Biochemist: A phenylalanine near the C terminus stands out at this site on the thiamin biosynthesis protein from Campylobacter. The target's sequence is: MINISVNSNIVSVKENTNLRYWLEQNGYKMDFIAVEIGGEIVKKQDWDSFLLRDGLSIEIVEFVGGG

The starting minibinder, 94 residues long, is: MEELKEVLEKLKRLYEEGRKDEILRSSANFLISLISEVSGIPAQPAKPSYRASSARTALLYALELMEEKGIEISEEEKEKFREMLEIFDELIAQ

Predicted complex (target, then binder):
Amino acid sequence: MINISVNSNIVSVKENTNLRYWLEQNGYKMDFIAVEIGGEIVKKQDWDSFLLRDGLSIEIVEFVGGG
Amino acid sequence: MEELKEVLEKLKRLYEEGRKDEILRSSANFLISLISEVSGIPAQPAKPSYRASSARTALLYALELMEEKGIEISEEEKEKFREMLEIFDELIAQ
Repeated sequence: MINISVNSNIVSVKENTNLRYWLEQNGYKMDFIAVEIGGEIVKKQDWDSFLLRDGLSIEIVEFVGGG
Repeated sequence: MEELKEVLEKLKRLYEEGRKDEILRSSANFLISLISEVSGIPAQPAKPSYRASSARTALLYALELMEEKGIEISEEEKEKFREMLEIFDELIAQ
């Protein structure tokens, strides 16, 4: 287990968890969010290859209110 | 983009006055509208309260989208976006 910060909240996740997988498991609508890690936007095309690591700071911003 | 100059000047004044919540609301309205225009995704506020880190992320995302779409941003406009980003970074540091 590793600890990451998501929107300033500490979250425990399994080591080397795939970013896209984690977003899906946590109910994010993939077409309506922006993800910033380490001061840079992680593009949707890179989410499948991005592995979460201990100590990452993740900011997730949602653009469209619920349907 | 003429809107960018007006928004930045408003944010600078609000910053000098210590009105953090108004800074975040004004910037969110602008950035969500910009992201919607560039991406084609309908503009709606995702939430009414805002964090400076969220505003920073939205700004970075808007810049990346414009670059991906090949939308040219003048050097003057880039500098104004950097000034806006600096305001958010200063709010985060507080």

Structural biologist: Every structure and verdict on binding here is computed, with no experiment behind it.

Biochemist: Does the Q44E variant bind less well than the starting design?

Structural biologist: No, just as well, by prediction. Binder Q44 rests against target V64, while glutamate finds no steady partner, so that packing seems dispensable. The start remains the working design.

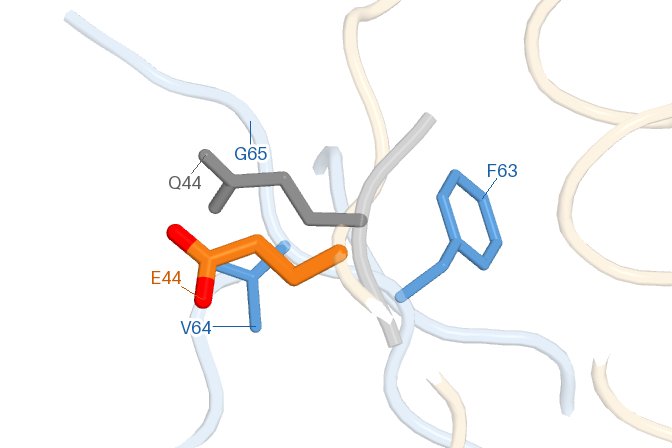
Q44E near target F63, V64 and G65, with the old side chain gray, the new one orange and target residues blue. Each close-up shows one of several predicted models, with close polar atoms joined by dashes; the discussion ignores those that don't recur across predictions.

Biochemist: What is the expected affinity change for A43V?

Structural biologist: A predicted increase, making this the working design. Alanine on the binder's strand has no steady contact, whereas valine reaches target F32 and F63, plausibly covering their hydrophobic rings. Binder A46 also gains a backbone hydrogen bond with target E62, and binder T57 meets target A34.

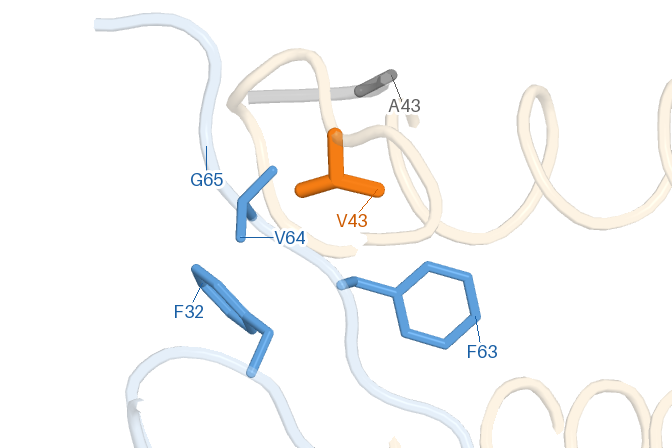
A43V beside target F32 and F63.

Biochemist: Is Q44R/S54A/I73L harmful or helpful?

Structural biologist: Neither, the models suggest, so it is dropped. Arginine keeps the backbone bond to target V64 and adds packing there, alanine gives up serine's hydrogen bonds to target E59, and binder position 73 stays off the interface.

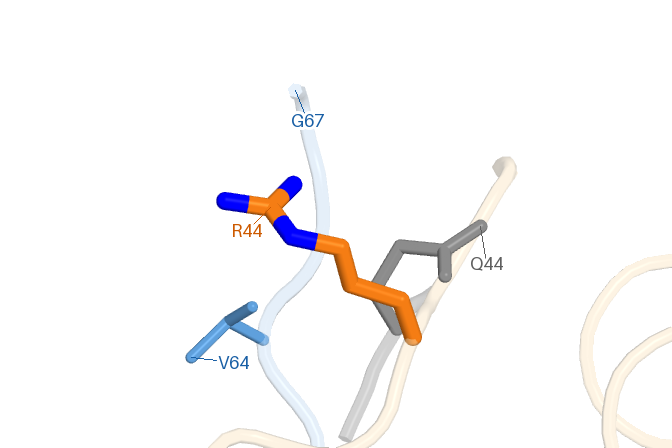
Q44R with target V64 and G67.

Biochemist: How does I41L/V43L/Y61L stack up against the working design?

Structural biologist: Behind it in predicted binding. The binder's loop residue 41 loses target F32, while its L43 still reaches both phenylalanines. On its third helix, L61 keeps target A34 and F63 but loses I33. Shape may matter as well as hydrophobicity.

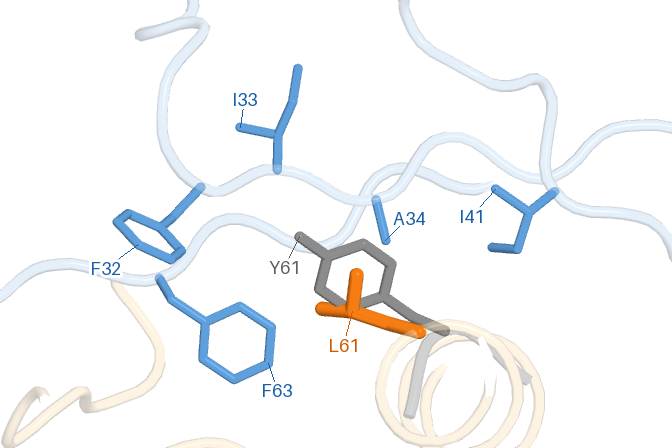
Y61L among target I33, A34 and F63.

Biochemist: Does V43W/Q44M/A58Y bind less well than the working design?

Structural biologist: Yes, less well, as modelled. Tryptophan loses target F32 and only grazes F63, and methionine lacks the backbone bond to target V64. Binder Y58 gains packing against target V61 and F63, but the added bulk may displace the strand.

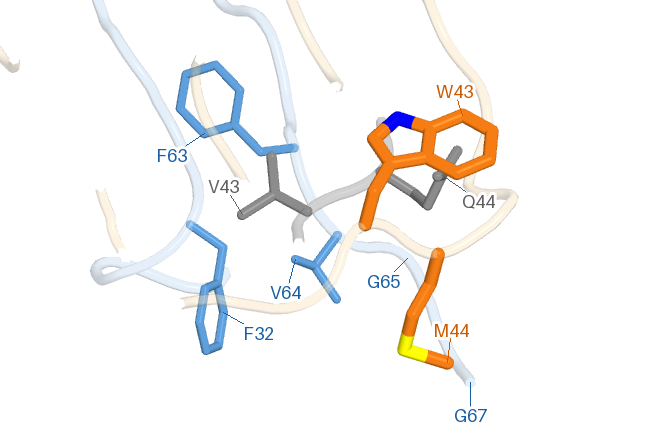
V43W/Q44M near target F32, F63 and V64.

Biochemist: What affinity change is expected for Q44R/P45I/S54A?

Structural biologist: A computed increase, and it becomes the working design. The strand's proline only brushes the target, whereas isoleucine settles against target V61 and F63. Binder Y61 also gains target F32. Since the other two mutations make no difference alongside I73L, P45I is the likeliest contributor.

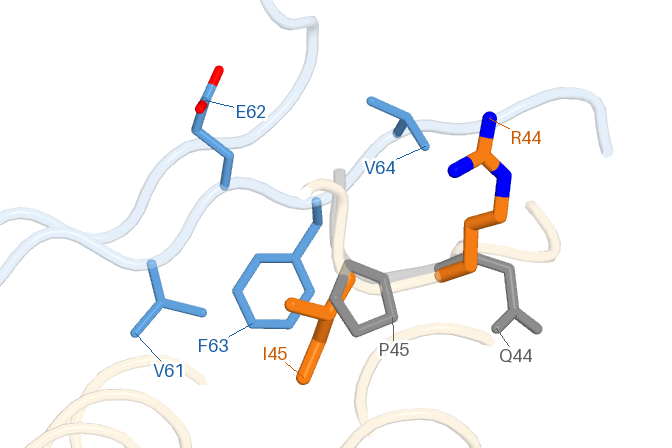
Q44R/P45I along target V61 to V64.

Biochemist: Is E3G harmful or helpful?

Structural biologist: Helpful, according to the prediction, so it is carried forward. Neither residue at this N-terminal position has a steady target contact. Binder A54's neighbour S53 regains packing on target E59, but the contacts don't really explain the gain.

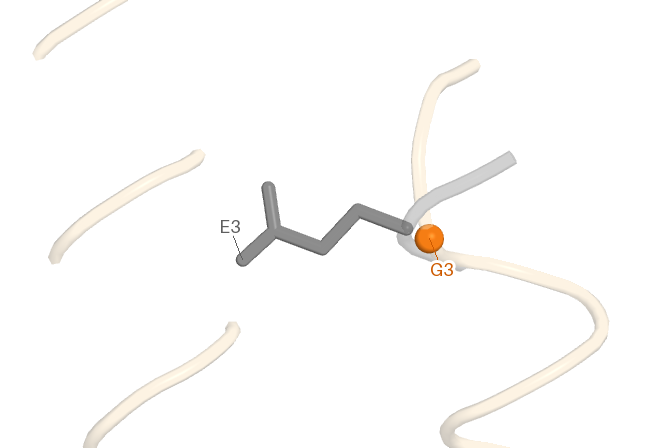
E3G, with no target residue close enough to draw.

Biochemist: How does P42R compare with the working design?

Structural biologist: Roughly level in modelled binding, so proline stays. Arginine in this loop forms a backbone hydrogen bond with target G66, which proline only skims, but binder I41 loses target G65, perhaps an even trade.

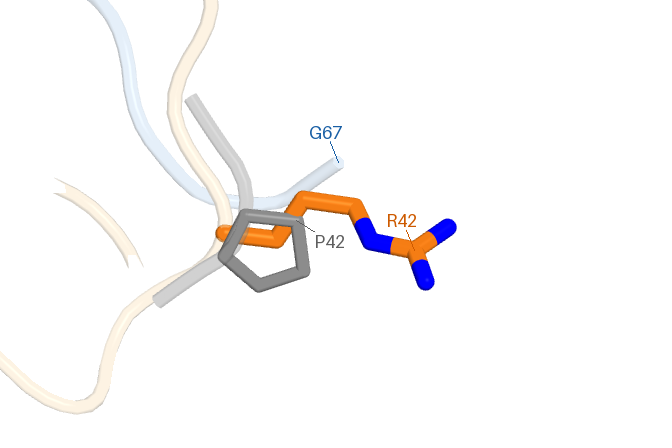
P42R near target G67.

Biochemist: Does R44W/T57L/Y61K bind less well?

Structural biologist: Yes, far less well by prediction, with no reliable bound arrangement at all. In the working design, R44 pairs with target V64, T57 hydrogen-bonds to target E36, and Y61 covers the hydrophobic patch around target F63. Any of these mutations could contribute.

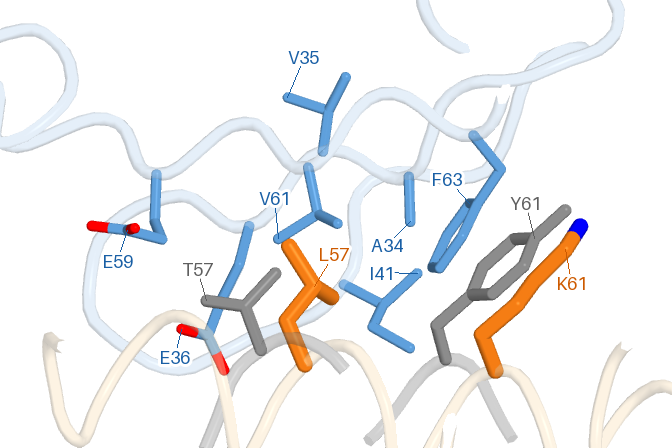
T57L/Y61K with target A34, E36, V61 and F63.

Biochemist: What should V43R/R44Q/A54E do to affinity?

Structural biologist: A large decrease is predicted. Arginine loses valine's contacts with target F32 and F63, and glutamine lacks the backbone bond to target V64. The new glutamate sits close to target E59, where like charges probably repel. Binder I45 loses its packing too.

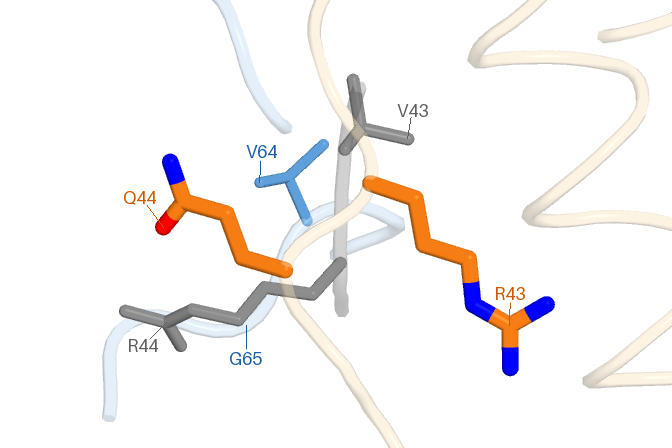
R44Q and V43R near target V64 and G65, with the old binder laid onto the new pose.

Biochemist: Does D21E/I32S/S53A hurt or help?

Structural biologist: It helps, in the models, and all three join the working design. Binder positions 21 and 32, on the second helix, have no steady target contact. Alanine still lies against target E59 without serine's hydrogen bond. Binder Y61 gains target I41 while some other packing disappears, so the cause is unclear.

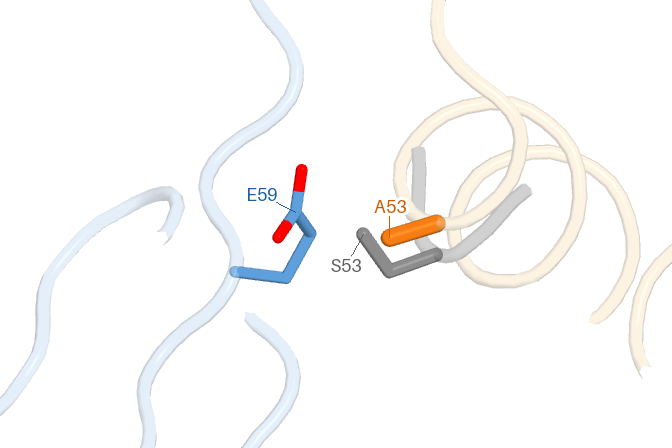
S53A beside target E59.

Biochemist: Where does I35L/A54S/E64R stand against the working design?

Structural biologist: Behind it, as computed. Binder E64 forms a salt bridge with target K43, and arginine puts a positive charge there instead, a likely penalty. Leucine keeps target F63, but serine loses the backbone bond to target E59, and binder V43 slips off both phenylalanines.

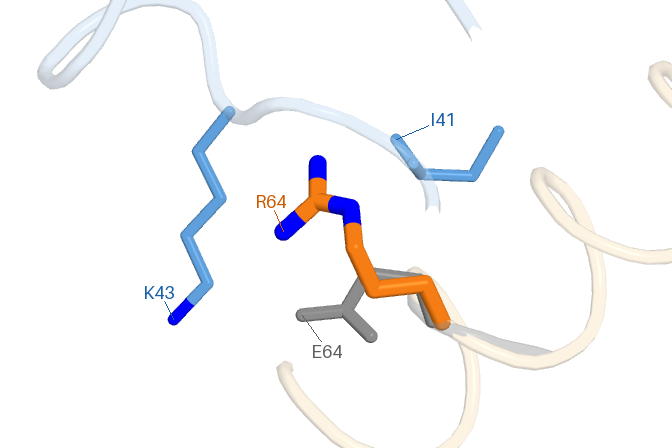
E64R near target I41 and K43.

Biochemist: Does E68Q weaken binding?

Structural biologist: No, predicted binding holds steady, and E68 stays. Glutamine gives up a salt bridge with target K43 and hardly reaches it. Binder E64 also pairs with that lysine, which may be enough.

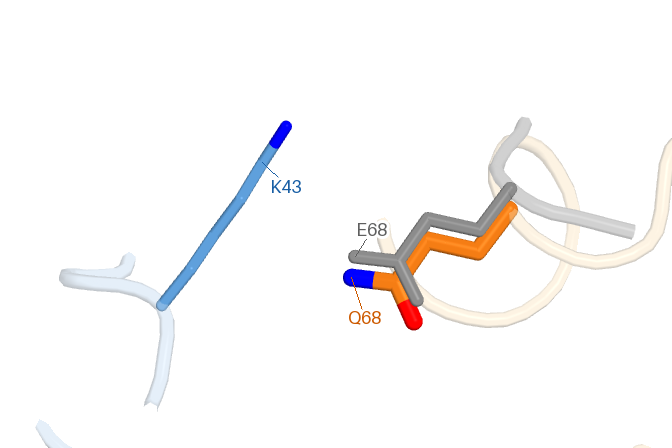
E68Q beside target K43.

Biochemist: What is the expected affinity change for R44K?

Structural biologist: None to speak of in the prediction, so arginine remains. Lysine loses contact with target G67 but preserves the bond to target V64, which uses only backbone atoms.

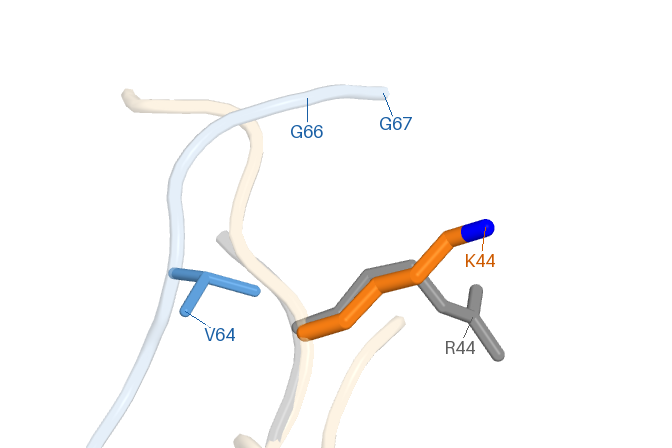
R44K with target V64, G66 and G67.

Biochemist: Is V43P/A46F/A53S harmful or helpful?

Structural biologist: Very harmful, the models indicate. Proline loses both target phenylalanines, and the backbone bonds to target E62, V64 and G66 vanish. Proline lacks an amide hydrogen and suits strands poorly, though binder F46, now against target V61 and F63, could also upset the pairing. Serine's restored hydrogen bond to target E59 doesn't compensate.

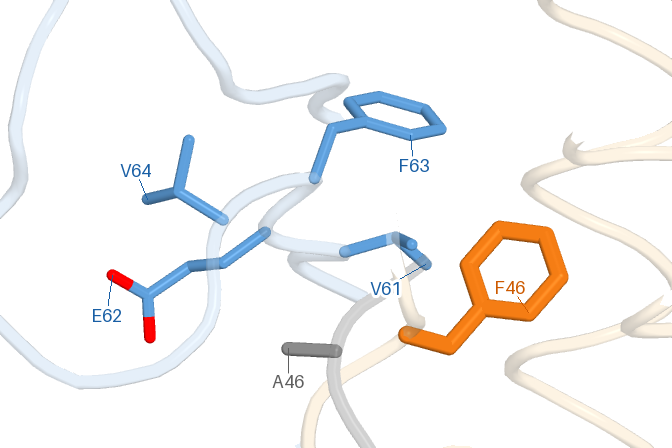
A46F alongside target V61 to V64.

Biochemist: How does E68D stack up against the working design?

Structural biologist: About level in predicted binding, and it isn't kept. Aspartate is shorter but still makes the salt bridge with target K43.

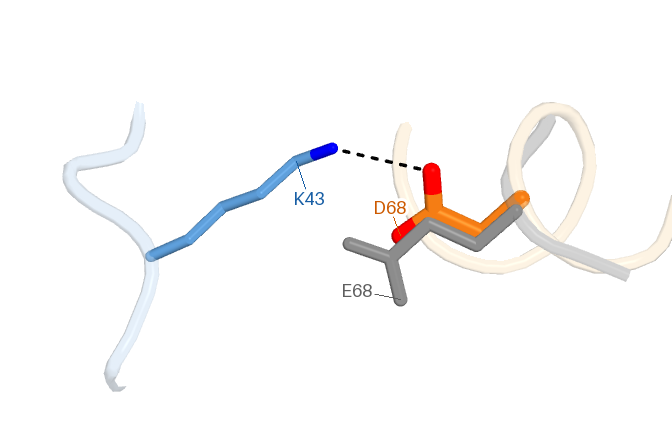
E68D beside target K43.

Biochemist: Does R44Y/R51K/A53N bind less well?

Structural biologist: Yes, by prediction. Tyrosine keeps the backbone bond to target V64, and asparagine still touches target E59. The clearest loss is in the binder's loop, where R51 lies against target N7, hydrogen-bonds to S8 and forms a salt bridge with E59. Lysine does none of this, suggesting that charge alone can't replace arginine's broad guanidinium group.

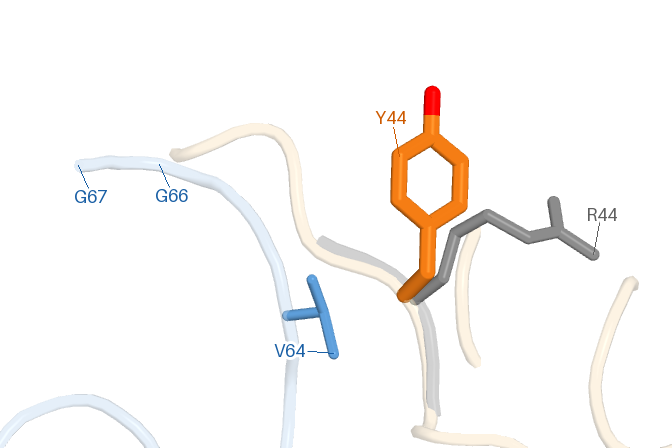
R44Y near target V64, G66 and G67.

Biochemist: What change in affinity is expected from R51M/R56H/L60K?

Structural biologist: A modelled decrease. Histidine gains a hydrogen bond to target E36, and lysine adds a salt bridge with target E40 while staying against target I41. Methionine, however, loses all of binder R51's contacts, which may outweigh those gains.

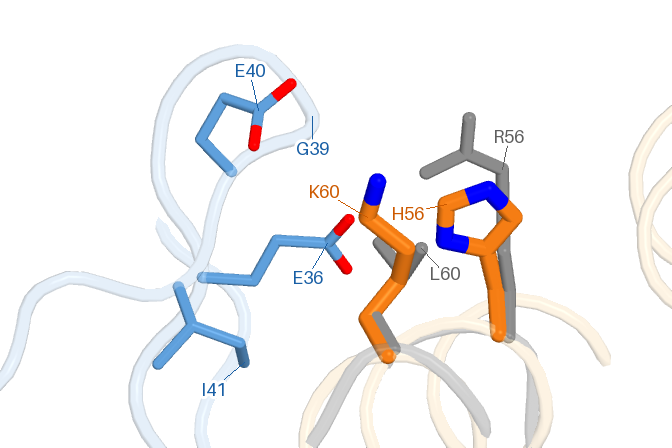
L60K and R56H with target E36, E40 and I41.

Biochemist: Is V43I/R51Y/Y61K harmful or helpful?

Structural biologist: Strongly harmful, as predicted. Isoleucine keeps target F63 but trades F32 for V64, and tyrosine only grazes target N7 and E59. Lysine still meets target A34 and F63, probably an awkward place for a charge. Binder E64 also loses its salt bridge with target K43.

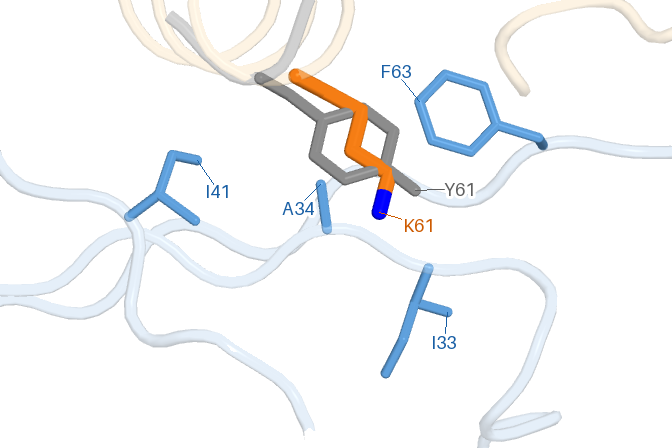
Y61K among target A34, I41 and F63.

Biochemist: Which design comes out best overall?

Structural biologist: The one carrying E3G/D21E/I32S/A43V/Q44R/P45I/S53A/S54A. It is predicted to bind far better than the start, with a confidently modelled interface. Its sequence is: MEGLKEVLEKLKRLYEEGRKEEILRSSANFLSSLISEVSGIPVRIAKPSYRAAAARTALLYALELMEEKGIEISEEEKEKFREMLEIFDELIAQ

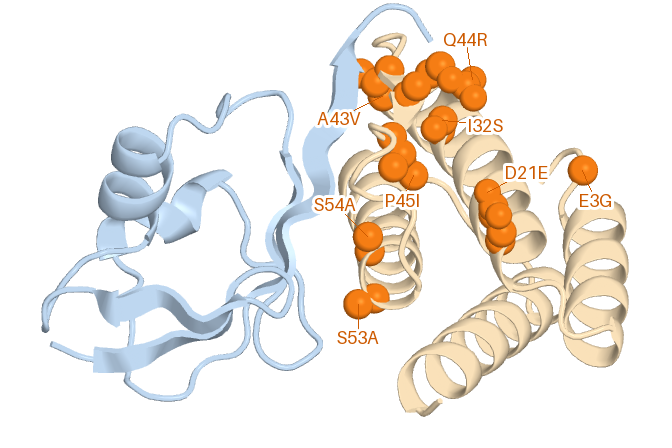
The final complex, with the target pale blue, the binder pale orange and side chains that differ from the start as orange spheres.

Biochemist: So what does this target want from a binder?

Structural biologist: The predictions favor a binder strand and flanking loop residues whose backbone pairs with target E62, V64 and G66. They favor branched hydrophobic side chains along it, V43 against target F32 and F63, and I45 against target V61 and F63. Binder position 44 tolerates several polar side chains. Binder I35, L60 and Y61 extend the hydrophobic cover across target F63, A34 and I41.

Around that patch, the models favor binder R51 reaching target S8 and E59, binder T57 bonding to target E36, and binder E64 facing target K43. Small alanines suffice at binder positions 53 and 54, and the charge at 68 seems optional.

They disfavor proline, arginine or tryptophan at binder position 43, replacing binder R51 or Y61, and placing like charges beside target E59 or K43. Those warnings are inferences, since each comes from variants with several mutations.